Fitting a nanobody to a DUF4259 protein

A phenylalanine sits on a helix of our target, a DUF4259 domain-containing protein from Streptomyces, with a second phenylalanine one turn away and charged residues in the nearby loops.

The target sequence is: MPVSPATRDLCRSVFASDVIELAVMALGTYTGPDETWVHQAAIRLSEGELHRLAHWLDEAERNSDTFRWYASEPANVSPEMHRFAVEFTNALMDKDVPKPPGQQ

The starting nanobody is: QVQLQESGGGLVQAGGSLRLSCAASGRSLSTYDMGWFRKAPGKEREFVAAISSDGSLIYYADSVKGRFAFSRDNAKNTVYLQMNSLKPEDTAVYYCVALLMDYSGYPARLLEKYWGQGTQVTVSS

Folding the sequences together gives this model.
Amino acid sequence: MPVSPATRDLCRSVFASDVIELAVMALGTYTGPDETWVHQAAIRLSEGELHRLAHWLDEAERNSDTFRWYASEPANVSPEMHRFAVEFTNALMDKDVPKPPGQQ
Amino acid sequence: QVQLQESGGGLVQAGGSLRLSCAASGRSLSTYDMGWFRKAPGKEREFVAAISSDGSLIYYADSVKGRFAFSRDNAKNTVYLQMNSLKPEDTAVYYCVALLMDYSGYPARLLEKYWGQGTQVTVSS
């Protein structure tokens, strides 16, 4: 699937001009959900380095919850608060958790 | 084993306030992260708020932030949810949850999970 124009523009702002097309090709290796959001988050996490981009795309596929923790912007919360929020809500919503009592 | 008992629910008019309590027996809550979630008919359960075991981290869902306040009193082995400026949309059964989490790795590992029977909150127009 071709990357969106916004995603390509983000590549131009983050990567050196001679590696932009390689970065765009690397984005195509991701096969998981939320493709555009994952692409743009991985570009930001790469800090302009192709090997970091590849790493974060692999994390997004193999360890989606961990990737989403790092990809979330911590602008208004400490890293400890961010981790607490993500890990608590993930544990609460675990599909192996029995239904609450009194609910049908 | 931890048993949790919610109380303090009831019928209140929109704009009113309620204070929910969740008392624990069997073991001290001091090592547990605590939370509230709610379930309304025809809706999926919804996270409301969480407080870390030492009380230093308190996180709210956007839908309740600024209106609800979560606190813990380890001496009474109880946590509280103060609910202000209540809206009809807050109508639900509210459940207290205790989680024992191991944060030494990524992701955190859930070791124990307990929840109570729930308490009904009904907010009339």

Each effect described here is a computer's estimate from a predicted structure, and neither effects nor structures have been measured. Residues are numbered sequentially along each chain, with no antibody scheme, which makes those target phenylalanines F88 and F84. Each mutant is made from the incumbent, the best design so far, and compared with it. The first incumbent is the starting nanobody, which has no dependable placement on the target.

I58->V/L99->R is predicted to weaken binding. It trims a side chain in the binder's CDR2 loop and puts a positive charge in CDR3. Neither this mutant nor its parent docks convincingly, so contacts cannot explain the difference.

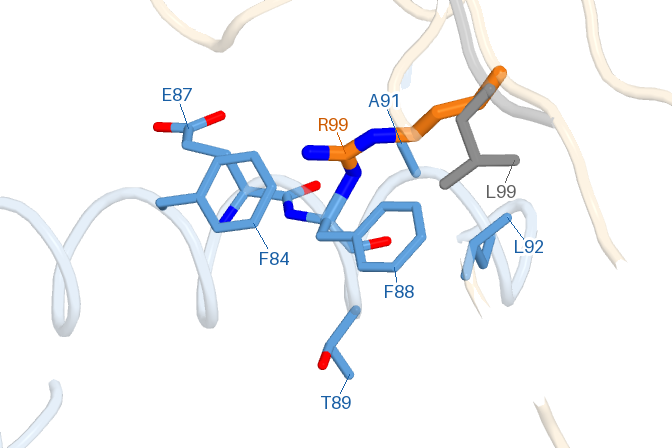
L99->R near target F88, A91 and L92, with the old binder laid onto the new pose, the old side chain gray, the new one orange and target residues blue. Here and below, any dashes link polar atoms that lie close in one sampled model; only those that persist from model to model count as bonds in the text.

I58->T/L110->G is predicted to strengthen binding greatly. The nanobody now settles into a defined position, where its T58 grazes target M81 and the backbone of its G110 hydrogen bonds to target D94. Glycine may let CDR3 bend close to that target loop, though the two mutations cannot be credited separately. Both are carried forward in the new incumbent.

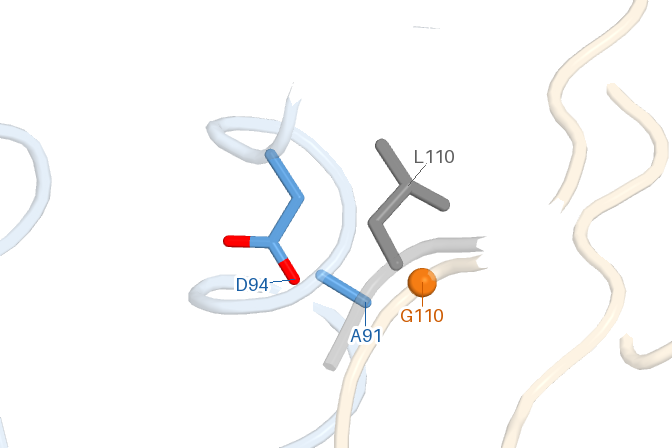
L110->G beside target A91 and D94, with the old binder laid onto the new pose.

With G35->N/Y106->L, binding is predicted to weaken sharply. In the incumbent, G35 in CDR1 lightly brushes target F88, while Y106 in CDR3 rests against target E47. The mutant has no reliable placement. Asparagine could crowd the phenylalanine, or leucine could be a poor substitute for a flat ring.

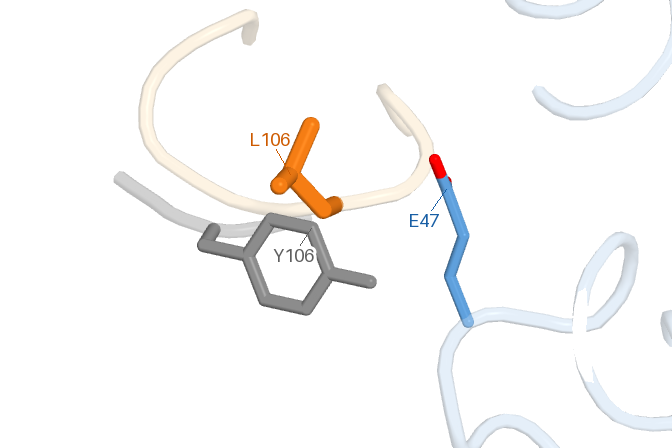
Y106->L beside target E47, overlaid on the earlier pose.

P107->D/K113->G is predicted to weaken binding considerably, and it leaves the docking uncertain. Binder P107 lies against target E47, so aspartate there would bring two negative charges together. Binder K113 hydrogen bonds to the backbone of target L92 and leans on D96, which glycine has no side chain to do. Either change could account for the drop.

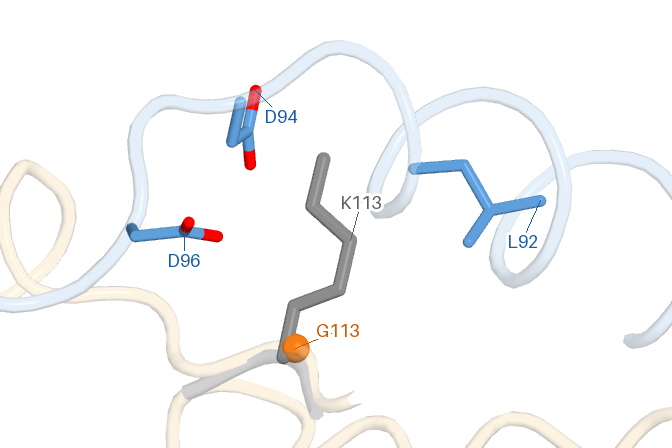
K113->G near target L92, D94 and D96, overlaid on the earlier pose.

A large weakening is predicted for V97->F/L111->N. The binder's V97 only just reaches target F88 and L92, and a phenylalanine may be too big for that space. Binder L111 makes a backbone-to-backbone hydrogen bond with the target's own V97. Asparagine could in principle keep that bond, but the mutant finds no clear position in which to check.

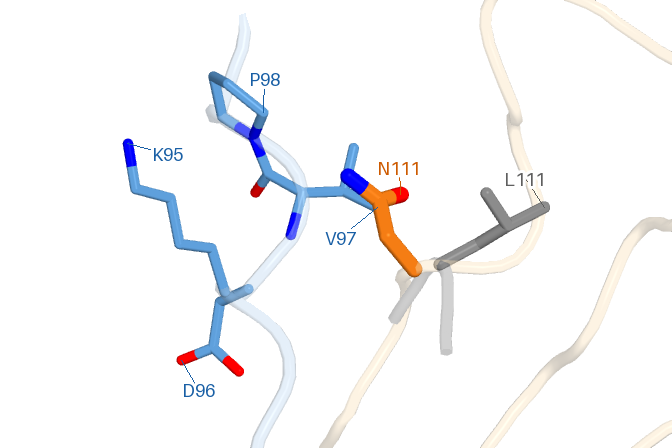
L111->N alongside target K95, D96, V97 and P98, overlaid on the earlier pose.

S52->L/L111->W is predicted to weaken binding substantially. The incumbent's small S52 sits against target F84, and its L111 pairs with the backbone of target V97. Both replacements add bulk where the chains are already close, which may be why the mutant cannot be placed with confidence.

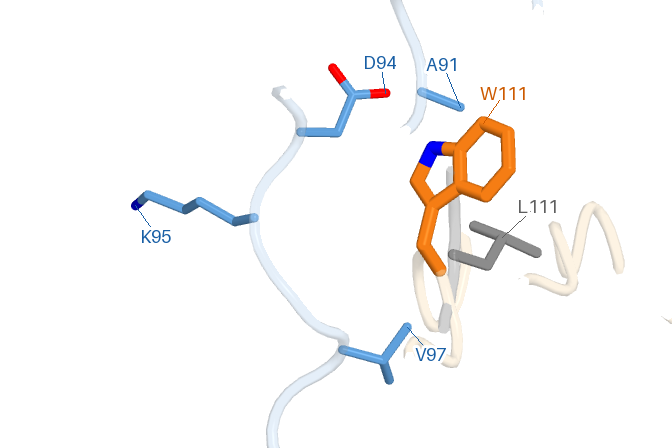
L111->W near target A91, D94, K95 and V97, overlaid on the earlier pose.

For Y106->S/K113->D, predicted binding is much weaker. Binder S106 makes no lasting contact where tyrosine meets target E47. Binder D113 touches target K95, giving up lysine's hydrogen bond to L92 and contact with D96. Elsewhere, binder M101 loses target E87. An acid plausibly suits this target loop poorly, since it already carries D94 and D96.

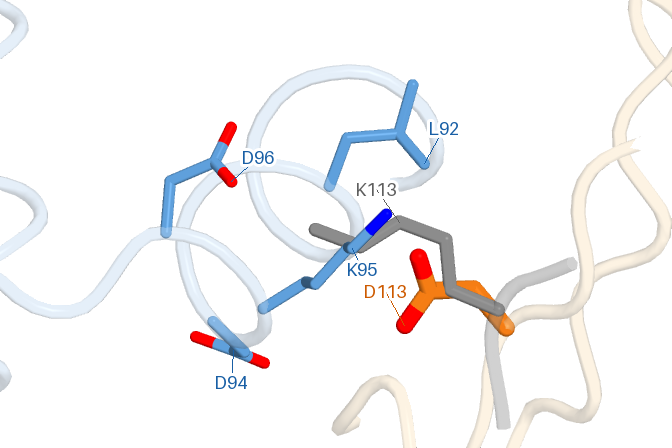
K113->D among target L92, D94, K95 and D96.

D33->M/T58->Y is predicted to weaken binding severely, with no trustworthy docking left. The incumbent's D33 lies against both target F84 and F88, while its T58 skims M81. Methionine might seem a better partner for two aromatic rings, but both new side chains are larger and may not fit.

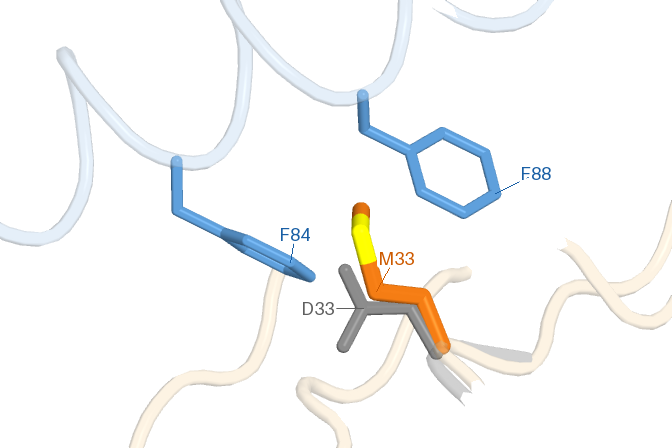
D33->M beside target F84 and F88, overlaid on the earlier pose.

L111->Y/E112->S is predicted to weaken binding by a wide margin. Binder Y111 presses against target A91 and D94 and hydrogen bonds to D94, and binder K113 gains a bond to the A91 backbone. But the backbone pairing with target V97 disappears. So do the contact of binder Y106 with target E47, the backbone hydrogen bond from binder A108 to target R52, and the salt bridge from binder R109 to target E49. Binder position 112 has no consistent contact before or after. The new interactions seem to come at the expense of the rest of CDR3.

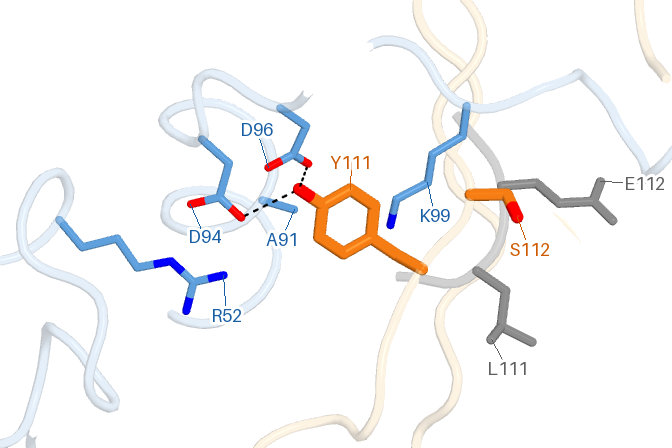
L111->Y/E112->S near target R52, A91, D94 and D96, with the old binder laid onto the new pose.

L99->I/G110->P is predicted to weaken binding. Binder I99 meets the same target residues as leucine does: F88, A91 and L92. Binder P110 touches target A91 but loses glycine's backbone bond to D94, and the nanobody docks differently. Proline, which is rigid and lacks a backbone NH, is the likelier cause, although this pair does not isolate it.

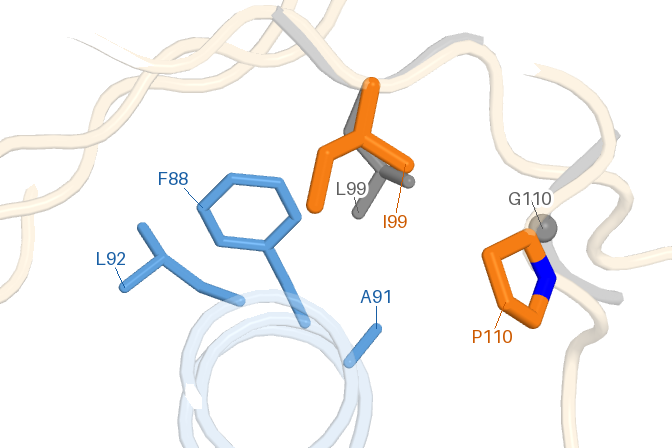
L99->I/G110->P with target F88, A91 and L92, the old binder laid onto the new pose.

Binding is predicted to weaken greatly with M101->A/A108->E, which has no settled position. The incumbent's M101 covers target E87 and A91, and its A108 touches E87 while bonding through its backbone to target R52. Shortening the methionine would remove packing, and the new glutamate would face another acid.

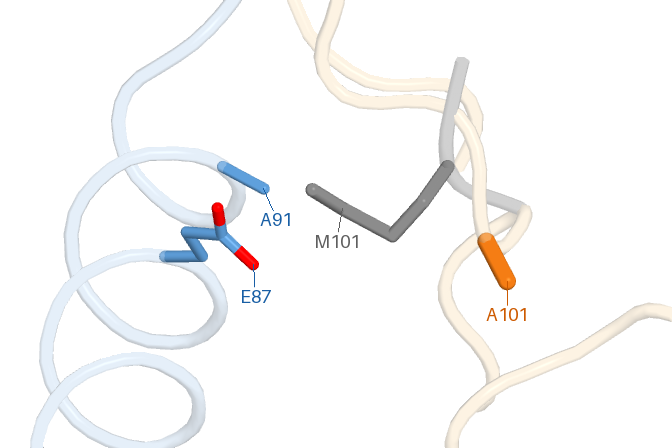
M101->A beside target E87 and A91, overlaid on the earlier pose.

L99->G/A108->F is also predicted to weaken binding heavily. Glycine strips away the binder side chain that meets target F88, A91 and L92, while phenylalanine puts a large ring where alanine fits beside target E87. A hollow in one place and crowding in another could explain why the docking becomes unreliable.

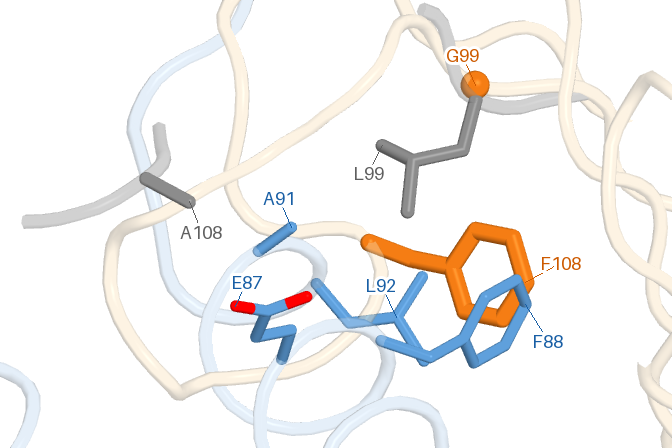
L99->G/A108->F near target E87, F88, A91 and L92, overlaid on the earlier pose.

L57->M/A108->E brings a steep fall in predicted binding. The incumbent's L57 nestles against target E80, M81 and F84, whereas the mutant has no clear placement. Both mutants carrying A108->E fare badly, which fits repulsion from target E87, but each has a second mutation that may contribute.

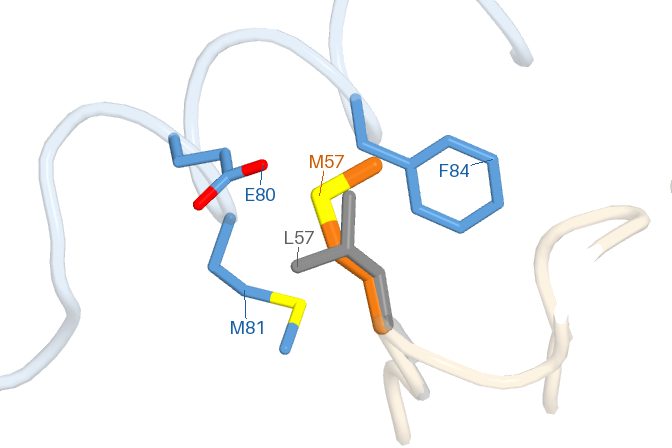
L57->M beside target E80, M81 and F84, overlaid on the earlier pose.

L99->I/L111->I is predicted to strengthen binding, and it becomes the incumbent. Binder I99 keeps its contacts with target F88, A91 and L92. Binder I111 retains the backbone bond with target V97 and now packs against that residue too. Binder K113 gains a bond to the target A91 backbone, although binder M101 and Y106 lose target E87 and E47 respectively.

Isoleucine branches close to the backbone and favors an extended chain, which may suit the pairing at binder position 111. Neither mutation is tested alone, but finding I99 in an improved design adds to the suspicion against the earlier proline.

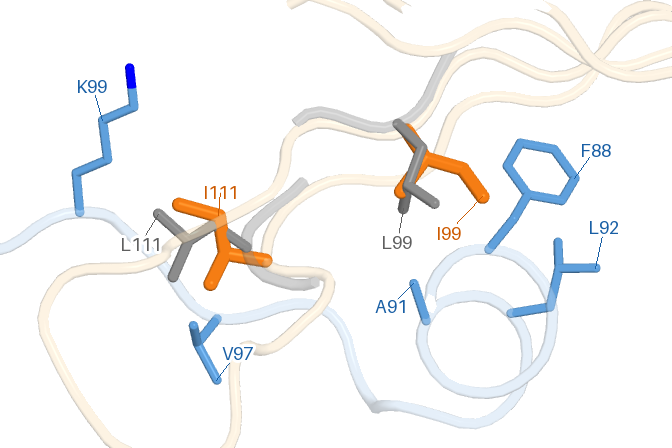
L99->I/L111->I with target F88, A91, L92, V97 and K99.

Against this incumbent, G110->T/K113->W is predicted to weaken binding drastically. Before the change, binder G110 bonds to target D94, and binder K113 bonds to the backbones of target A91 and D94, rests on L92 and uses its own backbone to bond to D96. The mutant cannot be reliably positioned. Tryptophan probably cannot reproduce lysine's network, and threonine may restrict the loop.

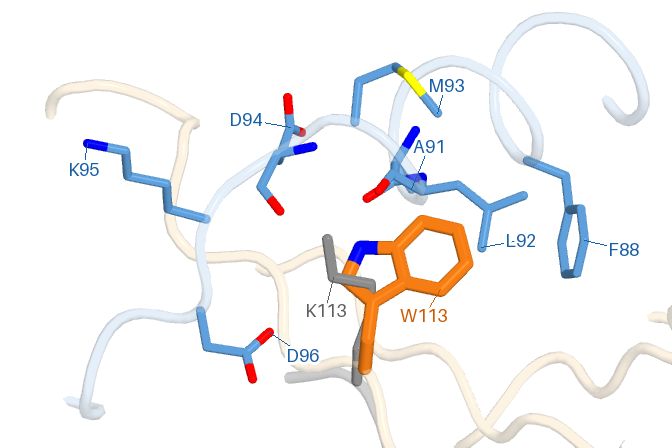
K113->W near target F88 and the stretch from A91 to D96, overlaid on the earlier pose.

A50->K/L57->R is predicted to make binding far weaker, and no convincing complex emerges. Binder A50 tucks against target F84 and F88, and binder L57 against target E80, M81 and F84. Arginine might conceivably pair with E80, but long, charged side chains look ill suited to this mostly nonpolar patch.

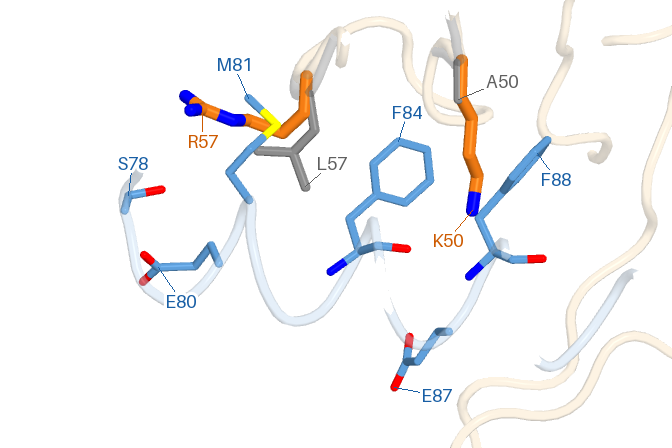
A50->K/L57->R near target E80, M81, F84 and F88, overlaid on the earlier pose.

S52->G/G110->T is predicted to weaken binding sharply, again without a dependable placement. It removes the binder serine that touches target F84 and adds a branched side chain where the binder's backbone meets target D94. Both mutants with T110 fare poorly, consistent with a preference for glycine, though neither isolates it.

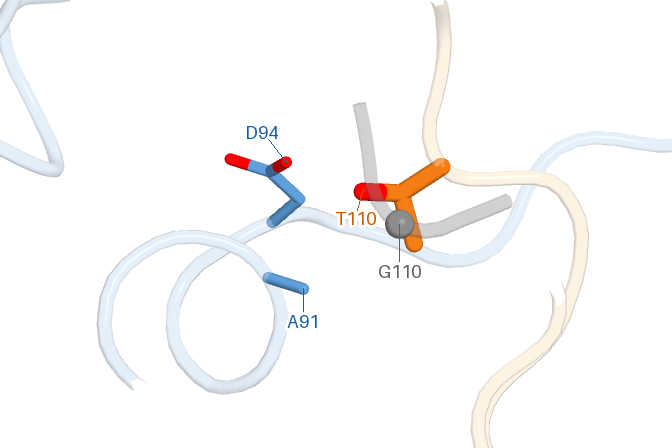
G110->T beside target A91 and D94, overlaid on the earlier pose.

The best design overall carries I58->T/L99->I/L110->G/L111->I. It is predicted to bind far more strongly than the start, with moderate confidence in the modelled interface.

Its sequence is: QVQLQESGGGLVQAGGSLRLSCAASGRSLSTYDMGWFRKAPGKEREFVAAISSDGSLTYYADSVKGRFAFSRDNAKNTVYLQMNSLKPEDTAVYYCVAILMDYSGYPARGIEKYWGQGTQVTVSS

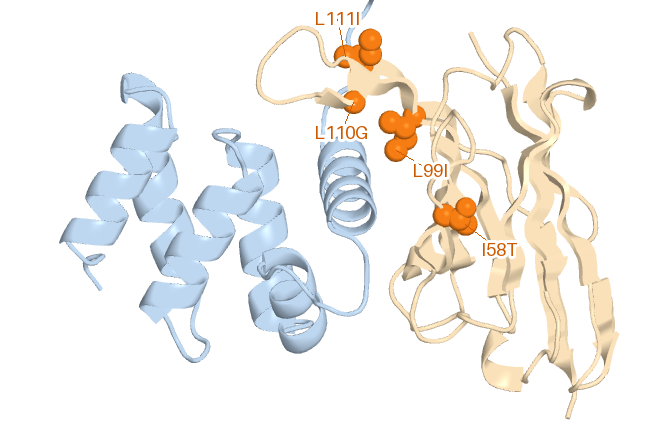
The whole final complex, with the target pale blue, the binder pale orange and side chains that differ from the start as orange spheres.

The predictions favor a binder that fits closely around the target's F84, F88, A91 and L92. Compact binder residues D33, A50 and S52 sit against the rings, while the larger L57, Y59, I99 and M101, together with framework F37 and F47, supply nonpolar packing. Around this patch, opposite charges pair up: binder R109 with target E49, and binder E44 with target R62.

They also favor a CDR3 that can hydrogen bond through its backbone. Here that means a small A108 by target R52, a flexible G110 by target D94, a branched, nonpolar I111 along target V97, and a long, positive K113 by target D96, also reaching the backbone at A91 and D94. Because the mutations come in pairs, each preference is an inference. The predictions argue against bulk or positive charge near the phenylalanines, acids facing the target's acids, a stiffer residue at binder position 110, and large rings that could disturb the backbone pairing at 111.